# Fitting a helical minibinder to a HicA family toxin

A glycine, the one residue without a side chain, sits in a strand of this target beside a histidine and an arginine. The surrounding site extends over loops and a helix and is rich in lysine. The protein is a type II toxin-antitoxin system HicA family toxin from Dehalococcoidia, and the binder is a 76-residue minibinder.

Target sequence: MTDERLIRKFLNDKTHITIDDCDRILASCGYYLKKSSGSHRGYHHKGFQPITIVQSKKTKYVKIPYVNRIIKNLRLEE

Starting binder: SAIEEFVSEAFNKLYAQGMDLFDIQIKVADEFAKWLKENGLVDSDDDDEIENKNASAFTKVLDLVTKLYLAKEAAQ

Co-folded model of the target and the binder:
């Protein structure tokens, strides 16, 4: 079940999205972390387009373009 | 565009080698960072900083690789 508070965080607080936030919202939609290498994290859900995000070692926050890709791919604004 | 041509060329070589989508994305992103450095488009040699400051361009690169990969898989 997708947490409504987490959805609102993605939509309204895009500069403060952490890797844990990404793991949680993607898992709630059936994605799992299939591979990670360095700063790249690849999430998979059978029958759906894979989602890859990049997380800098220098910040705990995911950059907004990646946040927006998650929003779009999970259709969070619908 | 130059980015689309770069990504397409890099993608075709890597896909022909049998690499999966995730590994292709990593390699193309690494090559894109090198391309930016070689062409004087960034002022850092730190790939982590380059990706962080140019996240919009890197997400476009990742999206292009994904589209190309899915198109190739659909043609199989």

All structures and binding outcomes here are computational estimates, and none has been measured. Each trial changes the template, meaning the best design so far. Changed residues always belong to the binder, and the partners they contact belong to the target.

## Trial 1: Asp20→Glu, Gln25→Lys, Asp63→Ser

Loop residue Asp20 forms a salt bridge with target Lys35, Gln25 in helix 2 hydrogen-bonds to Thr52, and Asp63 in helix 3 pairs with Arg69. With all three replaced, predicted affinity falls sharply, and the binder cannot be placed reliably. Removing an acid and adding a base probably suits this positive surface poorly, although the individual effects are unresolved.

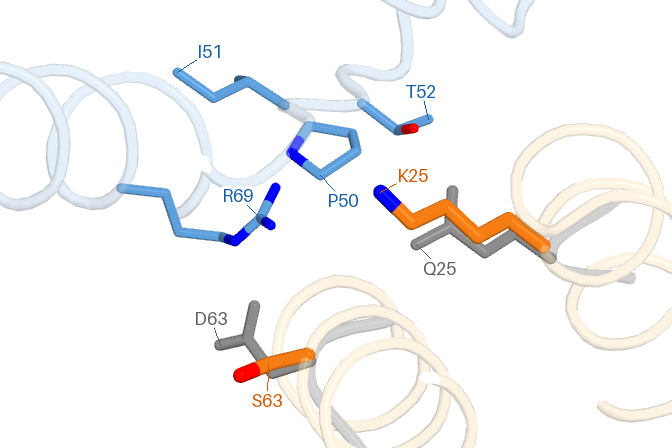
Gln25→Lys and Asp63→Ser laid onto the earlier pose near target Pro50, Ile51, Thr52 and Arg69, with old side chains gray, new ones orange and target residues blue. These views use one predicted model apiece and draw its polar contacts as dashes; a bond that most other predictions lack is treated as absent in the text.

## Trial 2: Leu70→Phe

Leu70, late in helix 3, rests against target Gln49. Phenylalanine here is predicted to be neutral. The ring also reaches Pro50, but extra contact at this edge apparently adds little, and leucine stays.

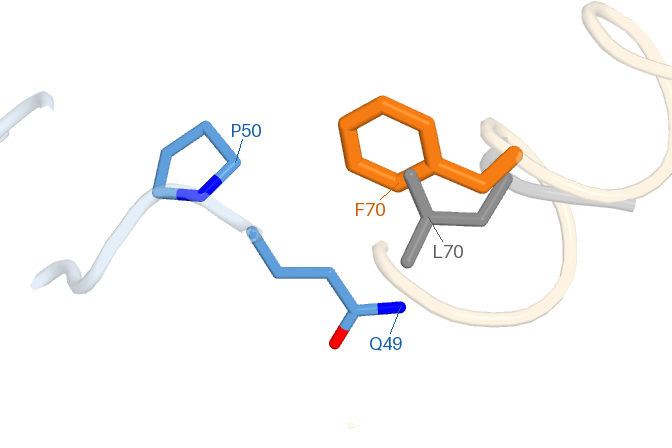
Leu70→Phe beside target Gln49 and Pro50.

## Trial 3: Gln25→Met

Methionine replaces the amide that hydrogen-bonds to target Thr52. Predicted affinity holds about level, so the template stands. Met25 only grazes Pro50, Thr52 and Arg69. Binder Phe22 loses some packing while Asp48 and Leu62 gain some, and these shifts may offset each other.

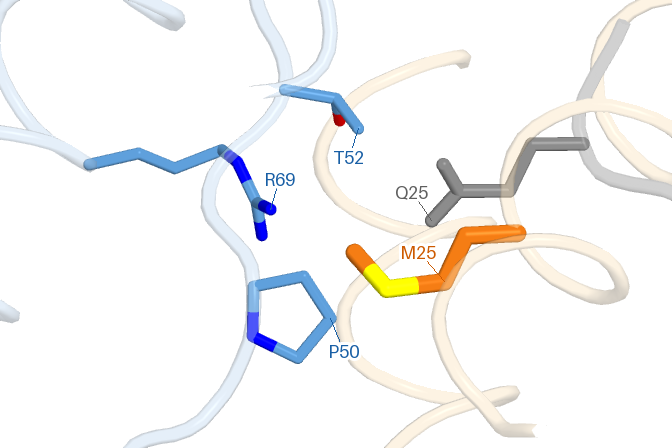
Gln25→Met with target Pro50, Thr52 and Arg69.

## Trial 4: Gln25→Glu

The same partner of target Thr52 now becomes an acid of nearly identical shape. Predicted affinity rises greatly, and this design becomes the template. Glu25 keeps the hydrogen bond and packs against Thr52, while binder Leu62 gains contact with Arg69 and Asp63 loses its packing there. The likely benefit is a negative charge near that arginine, which neither glutamine nor methionine supplies.

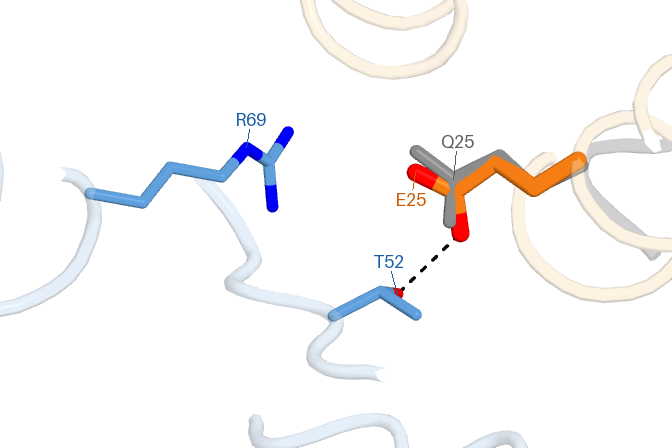
Gln25→Glu with target Thr52 and Arg69.

## Trial 5: Ala55→Tyr

Ala55 in helix 3 lies against target Lys63, Pro65 and Tyr66. Tyrosine in its place is predicted to weaken binding and is not kept. It touches Ile64 and Pro65 but no longer Lys63 or Tyr66, suggesting that a large ring fits poorly where the helix approaches so closely.

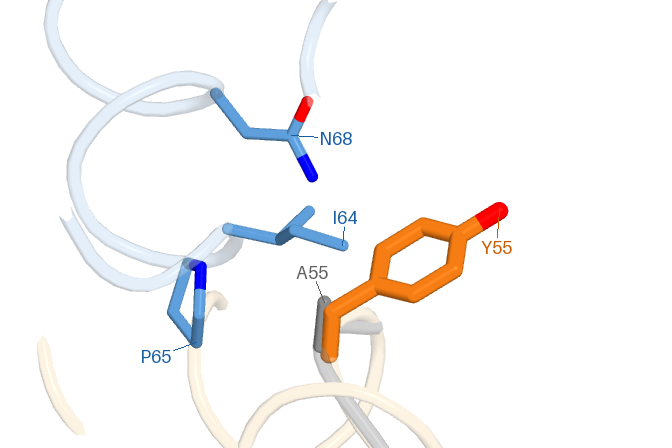
Ala55→Tyr near target Ile64, Pro65 and Asn68, with the old binder laid onto the new pose.

## Trial 6: Met19→Leu, Ile26→Met, Ser56→Lys

Loop residue Met19 has no stable partner, Ile26 in helix 2 packs against target His40, and Ser56 in helix 3 just brushes Pro65. The combination is predicted to be beneficial, and all three changes enter the template. Met26 still meets His40, Leu19 and Lys56 make no lasting contact, and binder Asp48 gains packing against Lys57. Flexible methionine may fit the histidine better, but no change can be credited separately.

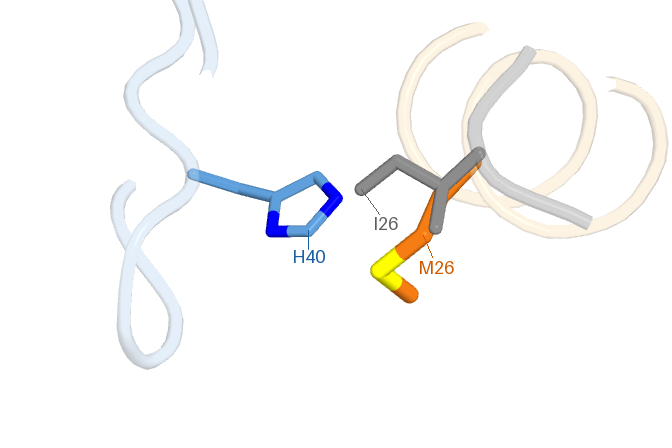
Ile26→Met beside target His40, with the old binder laid onto the new pose.

## Trial 7: Phe6→Trp, Phe11→Tyr, Val42→Ala

Phe6 and Phe11 in helix 1 and Val42 in a loop have no steady contact with the toxin. Together their replacements are expected to hurt, and they are dropped. The new residues also stay clear, while binder Asp48 loses its packing against Lys57. Altered packing within the binder is a possible cause.

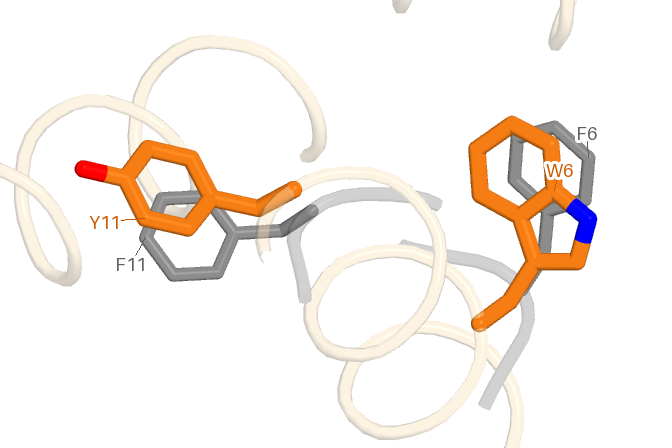
Phe6→Trp and Phe11→Tyr, with no target residue close enough to draw.

## Trial 8: Phe6→Trp, Asp30→Met, Lys53→Arg

These positions, one in each helix, all lack a regular target partner. The variant is inferior by the computed score and is set aside. The new side chains find no partners either, but the pose shifts, and binder Asp48 and Asn52 lose hydrogen bonds to the backbone of Lys57 and Ile64. Those losses may matter, though their cause is unclear.

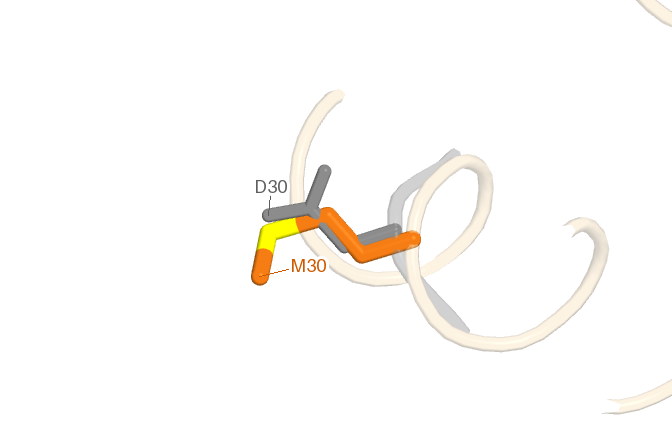
Asp30→Met, with the old binder laid onto the new pose and no target residue close enough to draw.

## Trial 9: Glu25→Ala

In the current template, Glu25 both hydrogen-bonds to target Thr52 and forms a salt bridge with Arg69. Cutting it back to alanine makes predicted affinity fall, so glutamate remains. Ala25 merely skims Pro50. The binder moves, Phe22 leaves Ser36 and Ser37, and Asp20 releases Lys35, which suggests that the glutamate helps position helix 2.

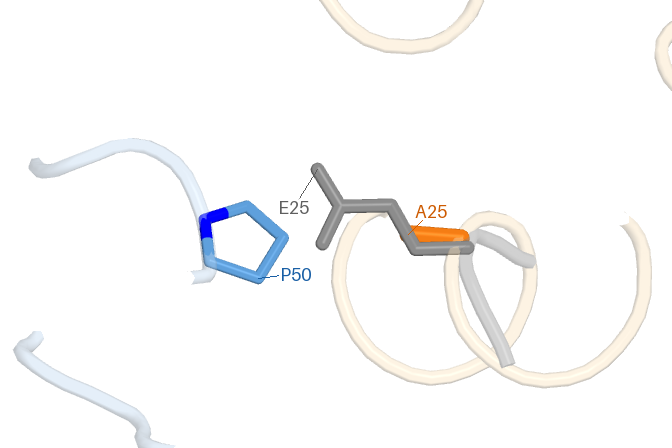
Glu25→Ala near target Pro50, with the old binder laid onto the new pose.

## Trial 10: Phe6→Trp, Thr59→Val, Leu70→Met

Phe6 has no target partner, Thr59 in helix 3 hydrogen-bonds to Asn68, and Leu70 touches Gln49. The set is predicted to be neutral and is not adopted. Val59 lies against Pro65 and Tyr66, Met70 keeps Gln49, and binder Asp48 exchanges Lys57 and Lys63 for Ser39. Trp6, still away from the interface, is tolerated here, so it may not explain the two preceding losses that involved it.

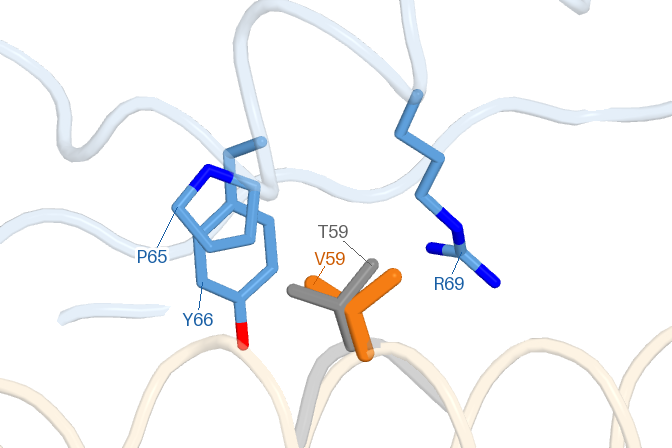
Thr59→Val near target Pro65, Tyr66 and Arg69, with the old binder laid onto the new pose.

## Trial 11: Asp20→Ser, Leu21→Pro, Phe22→Gln

Asp20 pairs with target Lys35, and Leu21 meets Pro50 at the start of helix 2. Phe22 lies across the strands, touching Lys35, Ser36, Ser37, His40, Arg41, Gly42 and Thr52. Changing all three is predicted to weaken binding, and the template is retained. Ser20 and Pro21 lose hold, and Gln22 only brushes His44, Pro50 and Thr52. Losing a salt bridge and the nonpolar packing together is the probable cost.

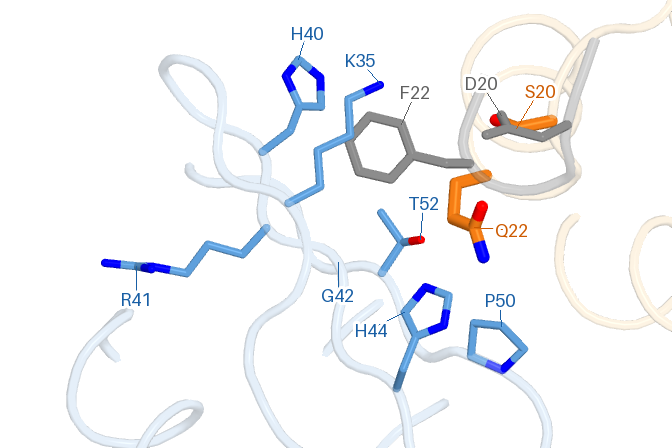
Phe22→Gln and Asp20→Ser near target Lys35, His40, Arg41, Gly42, His44, Pro50 and Thr52.

## Trial 12: Leu68→Lys

Leu68 in helix 3 makes no sustained contact with the target. Lysine here is predicted to be strongly deleterious and is rejected. It finds no partner, yet the pose shifts, breaking the bridge from binder Asp20 to Lys35 and displacing Phe22. The leucine may support the binder's own core, where a charge would be disruptive.

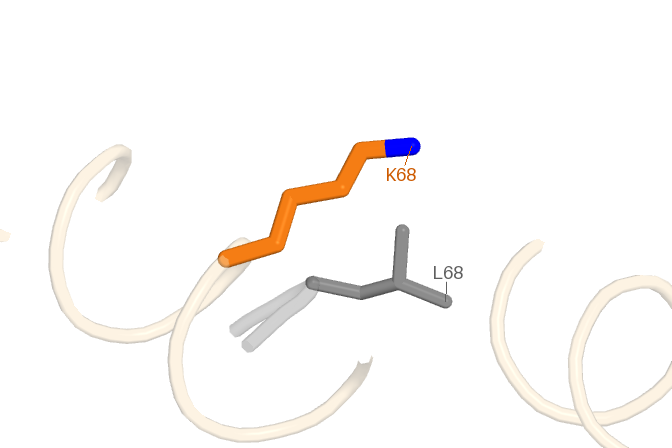
Leu68→Lys, with the old binder laid onto the new pose and no target residue close enough to draw.

## Trial 13: Trp35→Phe

Trp35 in helix 2 likewise has no steady target partner. With the smaller ring, predicted affinity falls, so tryptophan is kept. Phe35 remains off the interface, and binder Asp48 trades Lys57 and Lys63 for Ser39. That trade also occurs in neutral trial 10, so the contacts do not explain the loss.

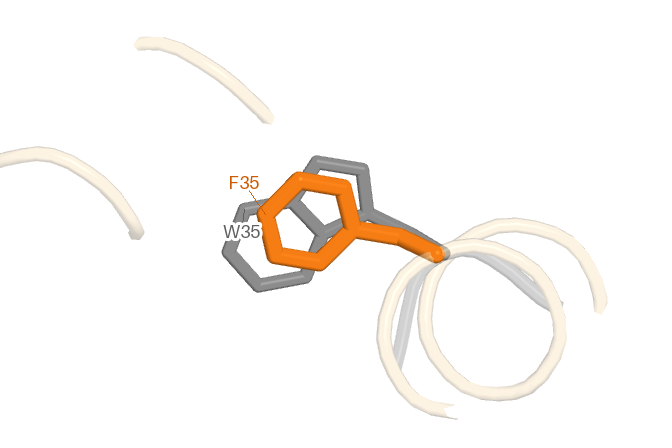
Trp35→Phe, with the old binder laid onto the new pose and no target residue close enough to draw.

## Trial 14: Ala29→Gln, Glu51→Lys, Asp63→Tyr

Ala29 in helix 2 lightly touches target Tyr66. In helix 3, Glu51 pairs with Lys63, and Asp63 with Arg69 and Lys72. These changes are expected to hurt badly and are discarded. No dependable pose emerges. As in trial 1, the binder becomes less negative against a basic site, a plausible cause that singles out no one position.

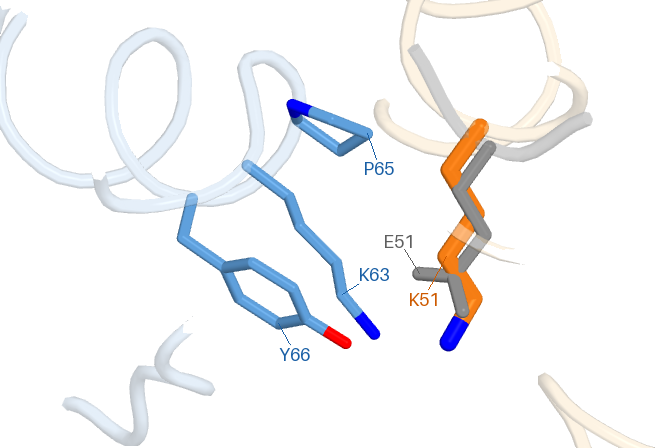
Glu51→Lys near target Lys63, Pro65 and Tyr66.

## Trial 15: Asp23→Lys, Asp48→Asn, Ala55→Asn

Asp23 in helix 2 pairs with target Lys35, and Ala55 meets Ile64 and Pro65. Asp48 in helix 3 hydrogen-bonds to Ser56 and the backbone of Lys57 and Lys58, and forms a salt bridge with Lys63. The variant is inferior by the computed score and goes no further. Lys23 has no partner, and Asn48 bonds only to Ser56 and Lys63. Asn55 adds a hydrogen bond to Asn68, apparently too little to offset the lost charge pairs.

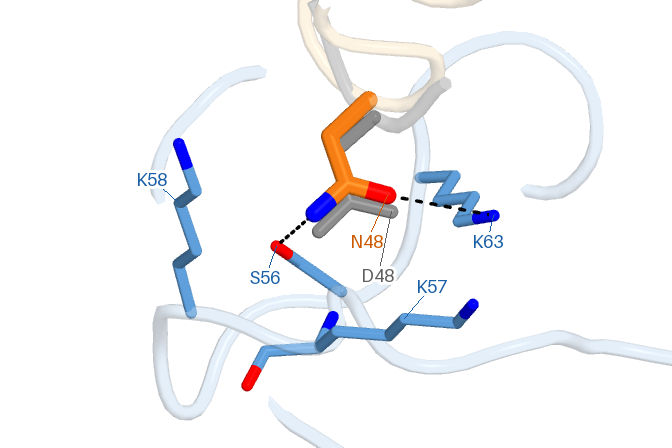
Asp48→Asn with target Ser56, Lys57, Lys58 and Lys63.

## Trial 16: Thr59→Val

This single change swaps the hydroxyl that bonds to target Asn68 for a methyl group. Predicted affinity is essentially unchanged, and threonine stays. Val59 again settles against Pro65 and Tyr66, with the same exchange of partners at binder Asp48. Nonpolar contact seems an even trade for the hydrogen bond.

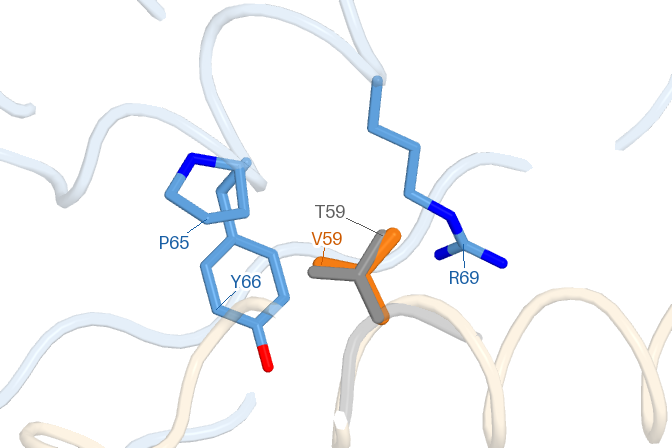
Thr59→Val near target Pro65, Tyr66 and Arg69, with the old binder laid onto the new pose.

## Trial 17: Asp20→Pro, Ala55→Gly, Thr66→Ser

Asp20 pairs with target Lys35, Ala55 rests on Ile64 and Pro65, and Thr66 in helix 3 hydrogen-bonds to Arg69. Predicted affinity falls steeply, leaving the template in place. Ser66 preserves its bond, but Pro20 loses the salt bridge and Gly55 makes only faint contact. Glycine may also loosen the helix, although the contributions cannot be separated.

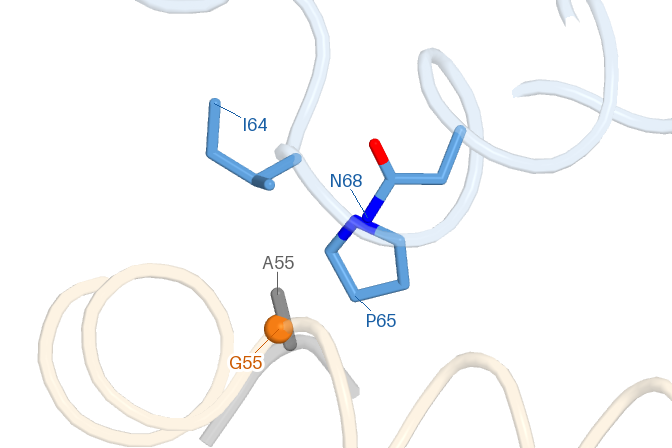
Ala55→Gly near target Ile64, Pro65 and Asn68.

## Trial 18: Phe22→Leu

Leucine replaces the ring that covers target Gly42 and its strand neighbours. The change is predicted to weaken binding severely and is not carried forward. Leu22 touches only Lys34, Gly42 and Pro50. The pose shifts, and binder Asp20, Asp46 and Asp48 lose their salt bridges. A flat ring probably fits the space above the glycine in a way that a branched side chain cannot.

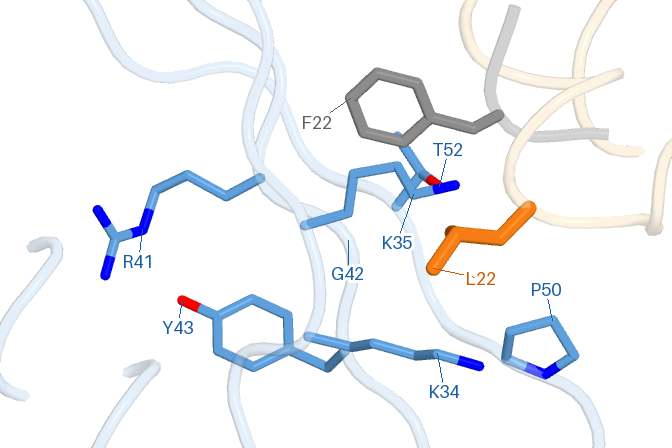
Phe22→Leu with target Lys34, Lys35, Arg41, Gly42, Tyr43, Pro50 and Thr52.

## Trial 19: Glu25→Met, Asp48→Tyr, Thr59→Glu

Glu25 holds target Thr52 and Arg69, Asp48 engages the Ser56 loop and Lys63, and Thr59 bonds to Asn68. The combination is predicted to be highly deleterious and is abandoned. In a shifted pose, Met25 scarcely reaches Pro50, Tyr48 lies against Ser56 and Lys63 without polar bonds, and Glu59 only grazes Arg69. The new acid seems unable to replace the two well-placed ones removed.

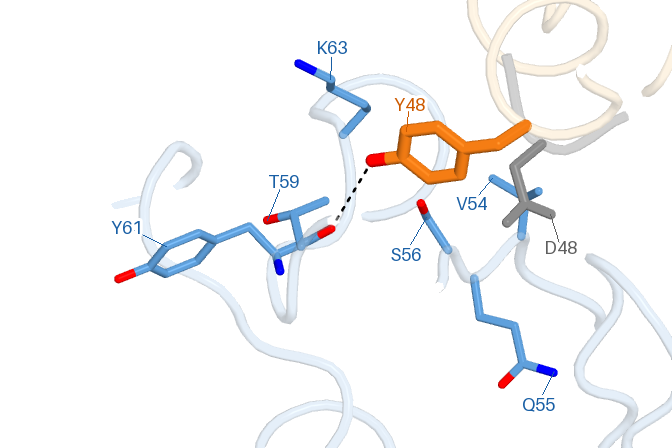
Asp48→Tyr near target Val54, Gln55, Ser56 and Lys63, with the old binder laid onto the new pose.

## What this target wants from a binder

The best design is the template from trial 6, carrying Met19→Leu, Gln25→Glu, Ile26→Met and Ser56→Lys. Its interface is modelled with confidence, and its predicted affinity is far above that of the starting binder.

Final binder: SAIEEFVSEAFNKLYAQGLDLFDIEMKVADEFAKWLKENGLVDSDDDDEIENKNAKAFTKVLDLVTKLYLAKEAAQ

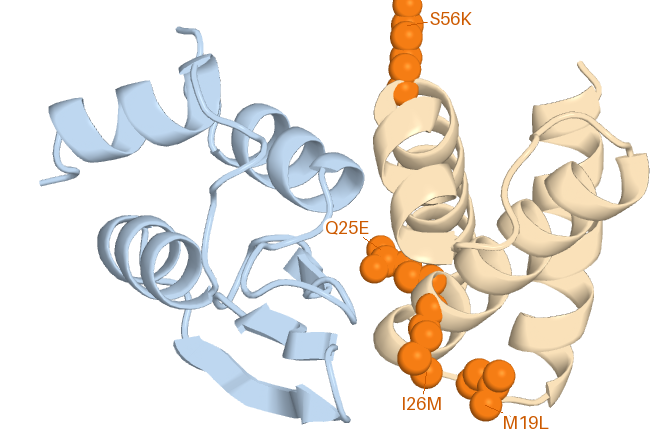
The final complex, with the target pale blue, the binder pale orange and side chains that differ from the start shown as orange spheres.

The predictions favor an aromatic anchor supported by well-placed acids. Single changes give the clearest evidence for Phe22 over target Gly42 and for Glu25 beside Thr52 and Arg69. Combined changes also support keeping binder Asp20 and Asp23 at Lys35, Asp48 at the Ser56 loop and Lys63, Glu51 at Lys63, and Asp63 at Arg69 and Lys72.

Binder position 55 appears to suit a small alanine against Pro65, and Met26 provides nonpolar contact with His40. Position 59 accepts threonine or valine, and position 70 tolerates several hydrophobic side chains.

The predictions argue against removing or reversing the interface acids, replacing the ring at position 22 with leucine, or putting a bulky ring at position 55. They also favor keeping binder Trp35 and Leu68, which matter without steadily touching the target.